Engineer: What surface of the target does this binder cover?

Analyst: It covers two helices and neighbouring loops of the bacterial divalent-cation tolerance protein CutA, a nonpolar patch with a charged rim. All structures and binding outcomes here are computational estimates, not measurements.

Engineer: The target sequence is: MNPPAPSQVLIALSTAPDEAAATAIARAMVEARVAACVNIVPQLRSIYRWRGRVEEAGEWLLLIKTAADRRTDLQRVLDELHPYEVPELVFIDVVDGLPAYLRWVLDETREGTPGTAA

The starting minibinder, with 70 residues and two helices, is: PSPVSEQLRSAERKYVANGEKALRALAEFDPGSEASMRELEEEVNLFERASIIFESLSERYVAQVRAENQ

Is binding preserved with Ala50Trp, in the binder's second helix?

Analyst: No, predicted binding is reduced. Ala50 only grazes target Leu81, and with tryptophan the binder cannot be placed reliably, perhaps because the ring lacks room. The starting design remains the current lead.

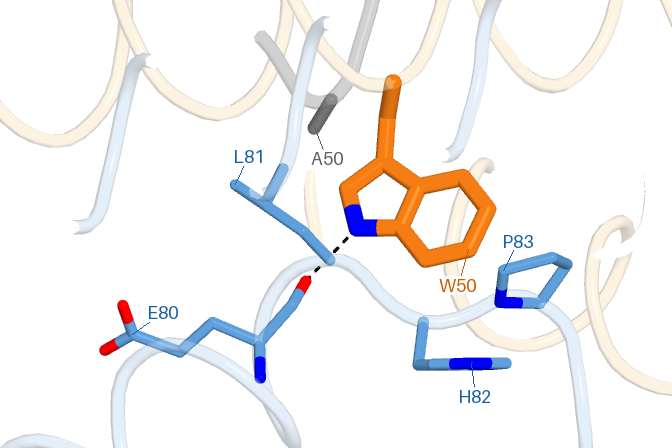
Ala50Trp is shown with the old side chain gray, the new one orange, and target Glu80, Leu81, His82 and Pro83 blue. Dashes in these pictures mark polar contacts in a single prediction; the text goes by what most predictions agree on, which may be fewer bonds.

Engineer: Does Gln7Trp, in the first helix, gain or lose affinity?

Analyst: Neither; computed affinity is about the same. Tryptophan keeps glutamine's contact with target Tyr84 and adds target Pro17, but binder Pro1 loses its packing, which may cancel the benefit. Gln7 stays.

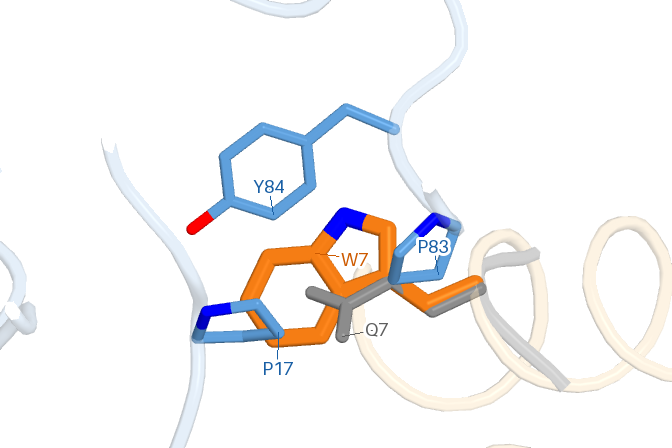
Gln7Trp is shown with target Pro17, Pro83 and Tyr84.

Engineer: Ser10Ile, one turn along: gain, loss, or wash?

Analyst: A predicted gain. Serine touches target Pro83 and hydrogen-bonds to its backbone, whereas isoleucine lies across target Pro83, Tyr84 and Glu85. Broader nonpolar packing probably outweighs the lost bond. This becomes the current lead.

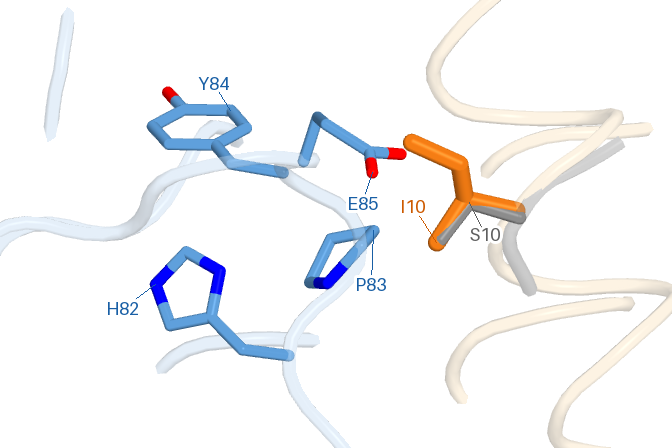
Ser10Ile is shown with the target loop from His82 to Glu85.

Engineer: How does Glu43Arg, in the second helix, look for binding?

Analyst: Promising: modelled binding improves. Glutamate has no lasting contact, while arginine forms a salt bridge with target Glu80, so a positive charge seems to suit this acidic spot. The substitution joins Ile10 in the current lead.

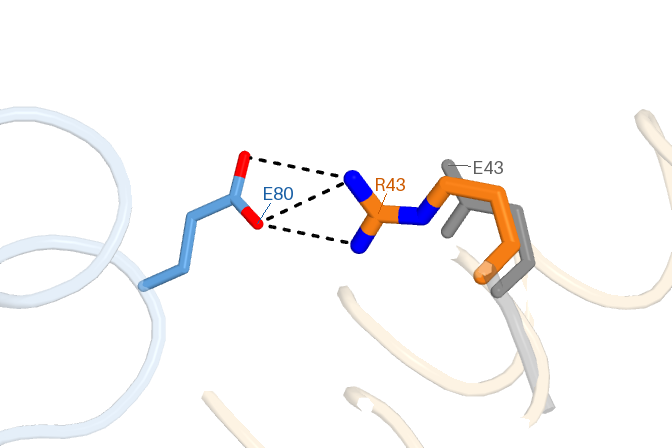
Glu43Arg is shown with target Glu80.

Engineer: Does Lys14Ser, in the first helix, weaken the interaction?

Analyst: Yes, it is predicted to. Lysine hydrogen-bonds to the backbone of target Asp79 and His82 and rests along target Glu80 to His82. Serine bonds only to the backbone of target Glu80, apparently lacking the reach for more. Lys14 stays.

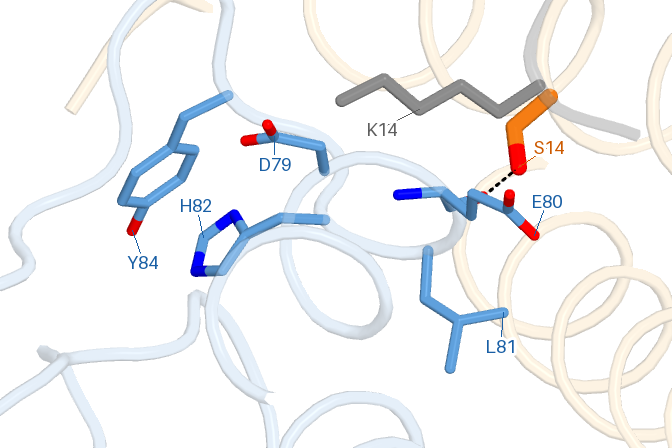
Lys14Ser is shown with target Asp79, Glu80, Leu81 and His82.

Engineer: Does Ile53Leu, in the second helix, make the binder stick better?

Analyst: No, expected binding is worse. Isoleucine nestles among target Ala21, Ala24, Ile25, Leu81 and Pro83. Leucine misses target Ile25, and binder Ser56 loses its hydrogen bond to target Asp18. Both side chains are nonpolar and equal in size, so branching probably matters. Ile53 is retained.

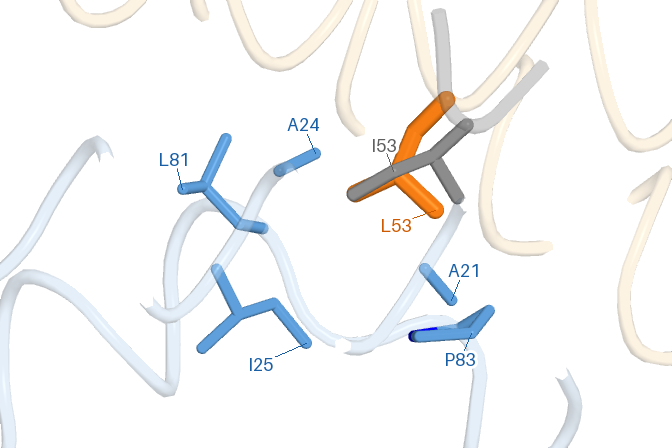
Ile53Leu is shown with target Ala21, Ala24, Ile25, Leu81 and Pro83.

Engineer: Is binding preserved if the next step is Ile10Lys?

Analyst: No, it falls in the prediction. Lysine gains a salt bridge with target Glu85 but gives up isoleucine's contact with target Tyr84. Nonpolar coverage of this loop appears worth more than charge pairing, and Ile10 stays.

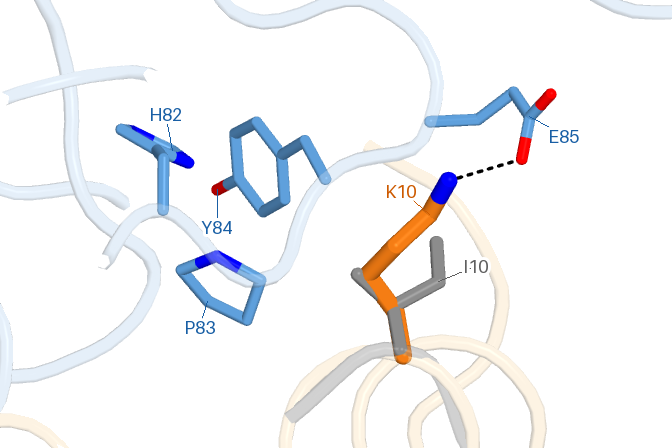
Ile10Lys is shown with target Pro83, Tyr84 and Glu85.

Engineer: Tell me whether Arg60Tyr, late in the second helix, gains or loses affinity.

Analyst: It loses predicted affinity. Arginine lies against target Asp18 and forms a salt bridge with it, while neutral tyrosine finds no stable partner. The missing charge pair is the likely cause, and Arg60 is kept.

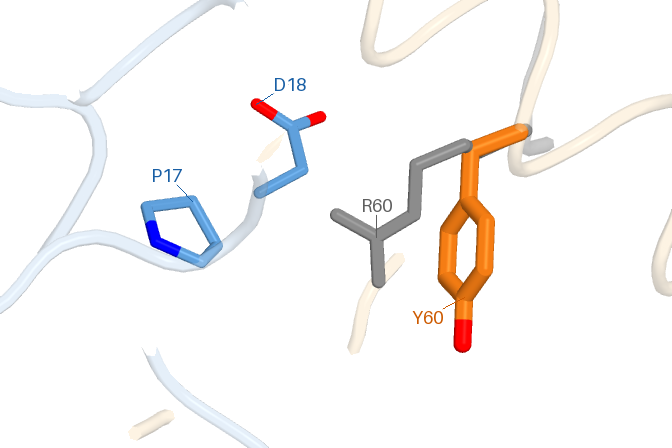
Arg60Tyr is shown with target Pro17 and Asp18.

Engineer: Is Arg49Thr, midway along that helix, a gain, a loss, or a wash?

Analyst: A computed wash. Threonine still touches target Ala24, Ala28 and Leu81 and removes a like charge beside target Arg27. However, target Glu31 loses both arginine's salt bridge and a hydrogen bond from binder Asn45. These effects may balance, and the current lead stands.

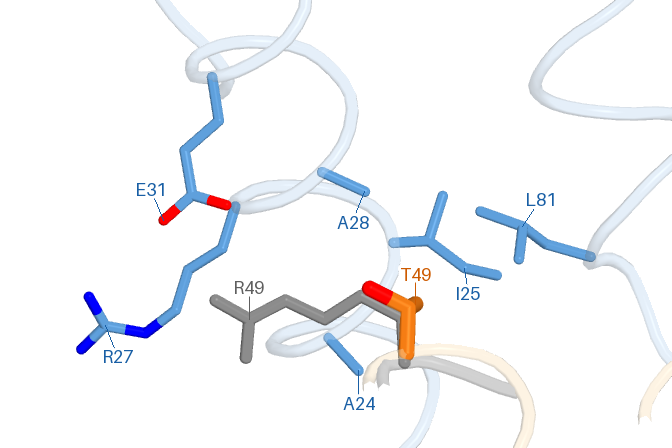
Arg49Thr is shown with target Ala24, Arg27, Ala28, Glu31 and Leu81.

Engineer: How does Ile53Tyr look?

Analyst: Very poor; modelled binding deteriorates sharply. Tyrosine hydrogen-bonds to target Asp18 but abandons isoleucine's contacts with target Ala24, Ile25 and Leu81. Binder Ser56 and Leu57 also lose contacts, suggesting that the large, polar-tipped ring fits badly and disturbs its neighbours. Ile53 stays.

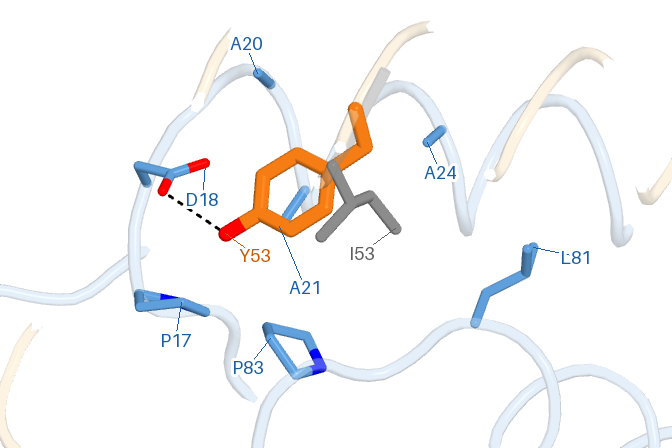
Ile53Tyr is shown with target Asp18, Ala20, Ala21, Ala24, Leu81 and Pro83.

Engineer: Does Gln7Leu weaken the interaction?

Analyst: Yes, the predicted interaction weakens. Both side chains meet target Pro17 and Tyr84, so local contacts don't explain it. Farther off, binder Ile53 parts from target Ile25 and binder Ser56 from target Asp18, which may contribute. Gln7 remains.

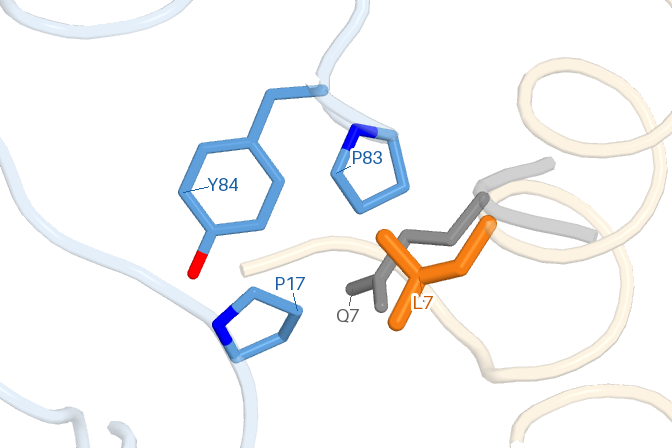
Gln7Leu is shown with target Pro17, Pro83 and Tyr84.

Engineer: Does Arg13Tyr, in the first helix, help the binder stick?

Analyst: No, expected binding stays roughly where it was. In the current lead, arginine only brushes target Glu85, and tyrosine makes no persistent contact, so there seems little to lose. The substitution is not carried forward.

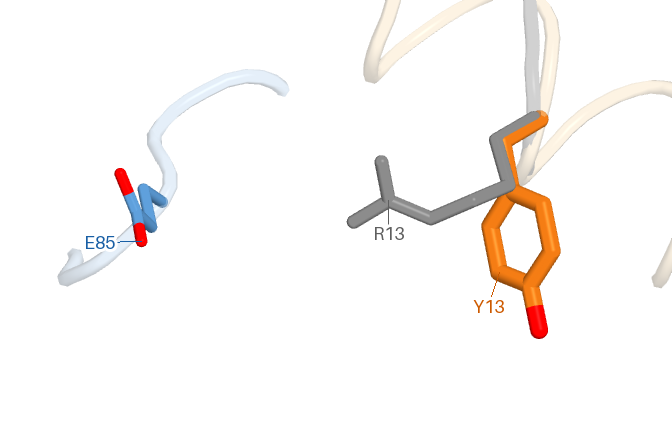
Arg13Tyr is shown with target Glu85.

Engineer: Is binding preserved with Glu6Ile, early in the same helix?

Analyst: Yes, essentially preserved in the prediction. Isoleucine replaces a like charge near target Glu85 with packing, and binder Ser2 gains a hydrogen bond to that residue. The contacts don't explain why this brings no gain. Glu6 stays.

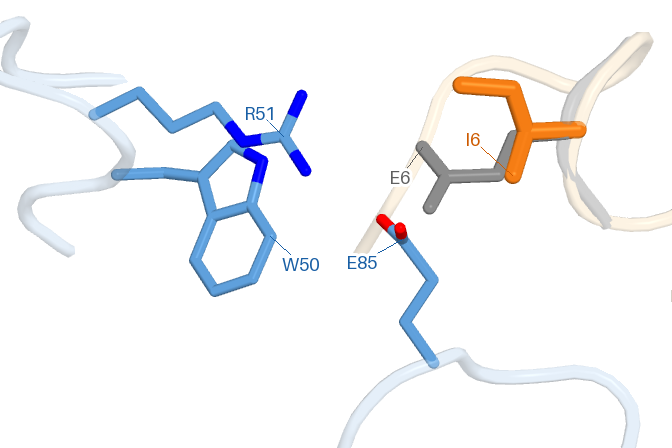
Glu6Ile is shown with target Trp50, Arg51 and Glu85.

Engineer: Does Glu39Arg, in the second helix, raise or lower affinity?

Analyst: Neither; computed affinity hardly moves. Neither side chain steadily engages the target, so this charge reversal presumably lacks a partner. The current lead is unchanged.

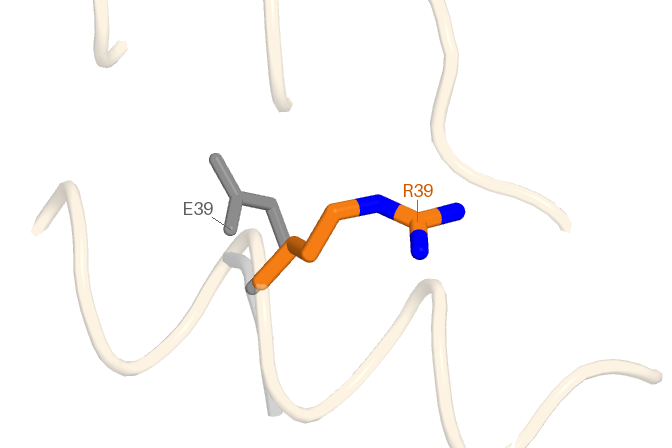
Glu39Arg is shown with no target residue close enough to draw.

Engineer: And Lys21Met, in the first helix: gain, loss, or wash?

Analyst: A predicted wash. Lysine's salt bridge with target Glu80 disappears, and methionine puts nothing in its place. The bridge may be dispensable because binder Arg43 pairs with the same glutamate. Lys21 is kept.

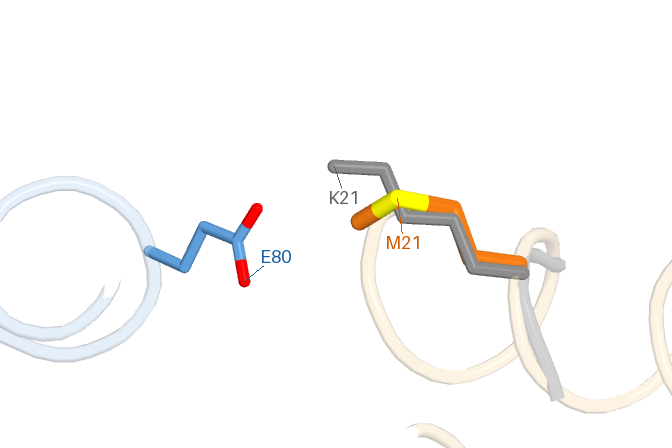
Lys21Met is shown with target Glu80.

Engineer: How does Ile52Met, in the second helix, look?

Analyst: Unremarkable, with modelled binding about the same. Isoleucine just skims target Ala20 and Ala24, and methionine holds no steady contact, which suggests a peripheral position. This step leaves the current lead alone.

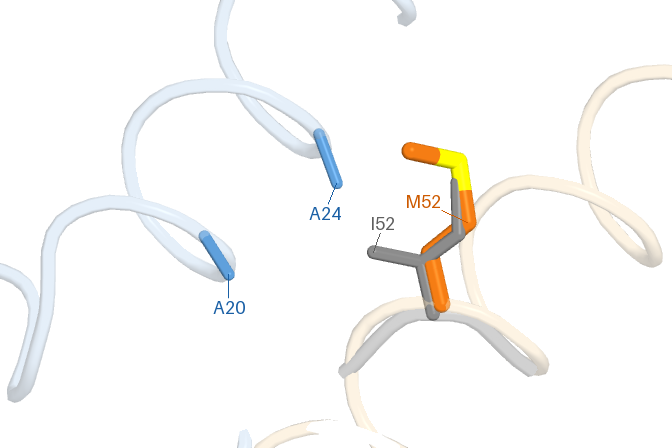
Ile52Met is shown with target Ala20 and Ala24.

Engineer: Does Arg49Ala weaken the interaction?

Analyst: No, the predicted interaction tightens. Alanine keeps contact with target Ala24 and Leu81 and sheds the like charge near target Arg27, though the bonds to target Glu31 go. Binder Ile52 also settles against target Ala24. Threonine does all this without a gain, so alanine's smaller size or stronger helix preference may be the difference. This becomes the current lead.

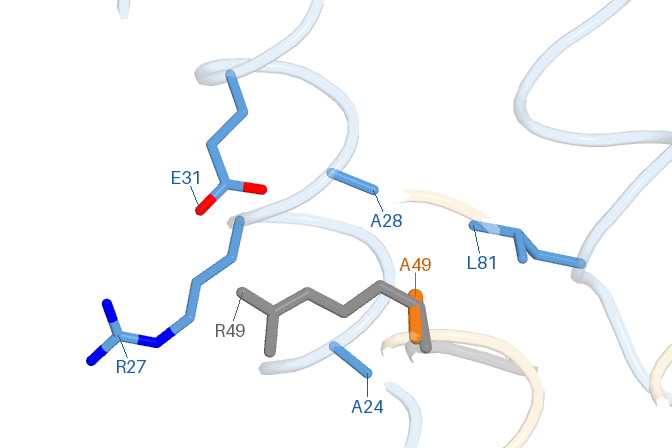
Arg49Ala is shown with target Ala24, Arg27, Glu31 and Leu81.

Engineer: Which design is best overall?

Analyst: The one combining Ser10Ile, Glu43Arg and Arg49Ala. Its predicted binding ranks far above the starting design's, and its interface is modelled with confidence.

Its sequence is: PSPVSEQLRIAERKYVANGEKALRALAEFDPGSEASMRELEERVNLFEAASIIFESLSERYVAQVRAENQ

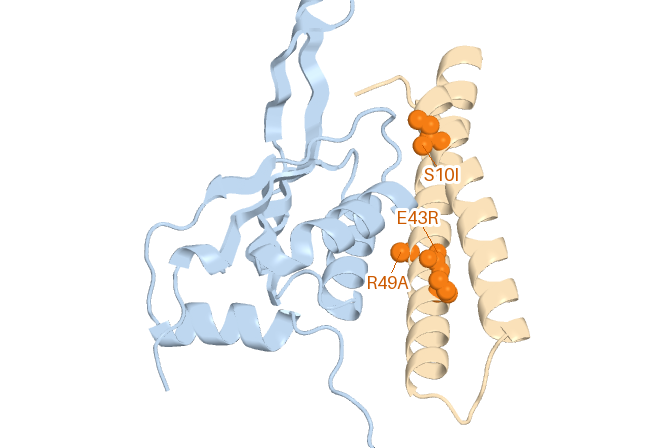
The whole complex is shown with the target pale blue, the binder pale orange, and binder Ile10, Arg43 and Ala49 as orange spheres.

Engineer: What does this target want from a binder?

Analyst: The predictions favor closely fitted nonpolar side chains: isoleucine at binder position 53 for the patch around target Ile25 and Leu81, isoleucine at 10 across the target's Pro83 to Glu85 loop, and small alanines at 49 and 50. Around these they favor long, positive side chains, with binder Lys14 reaching the target backbone, binder Arg43 pairing with target Glu80, and binder Arg60 with target Asp18.

They disfavor tryptophan at binder position 50, leucine or especially tyrosine at 53, leucine at 7, serine at 14, tyrosine at 60, and trading packing for a salt bridge at 10. The substitutions tried at 6, 13, 21, 39 and 52 make little predicted difference.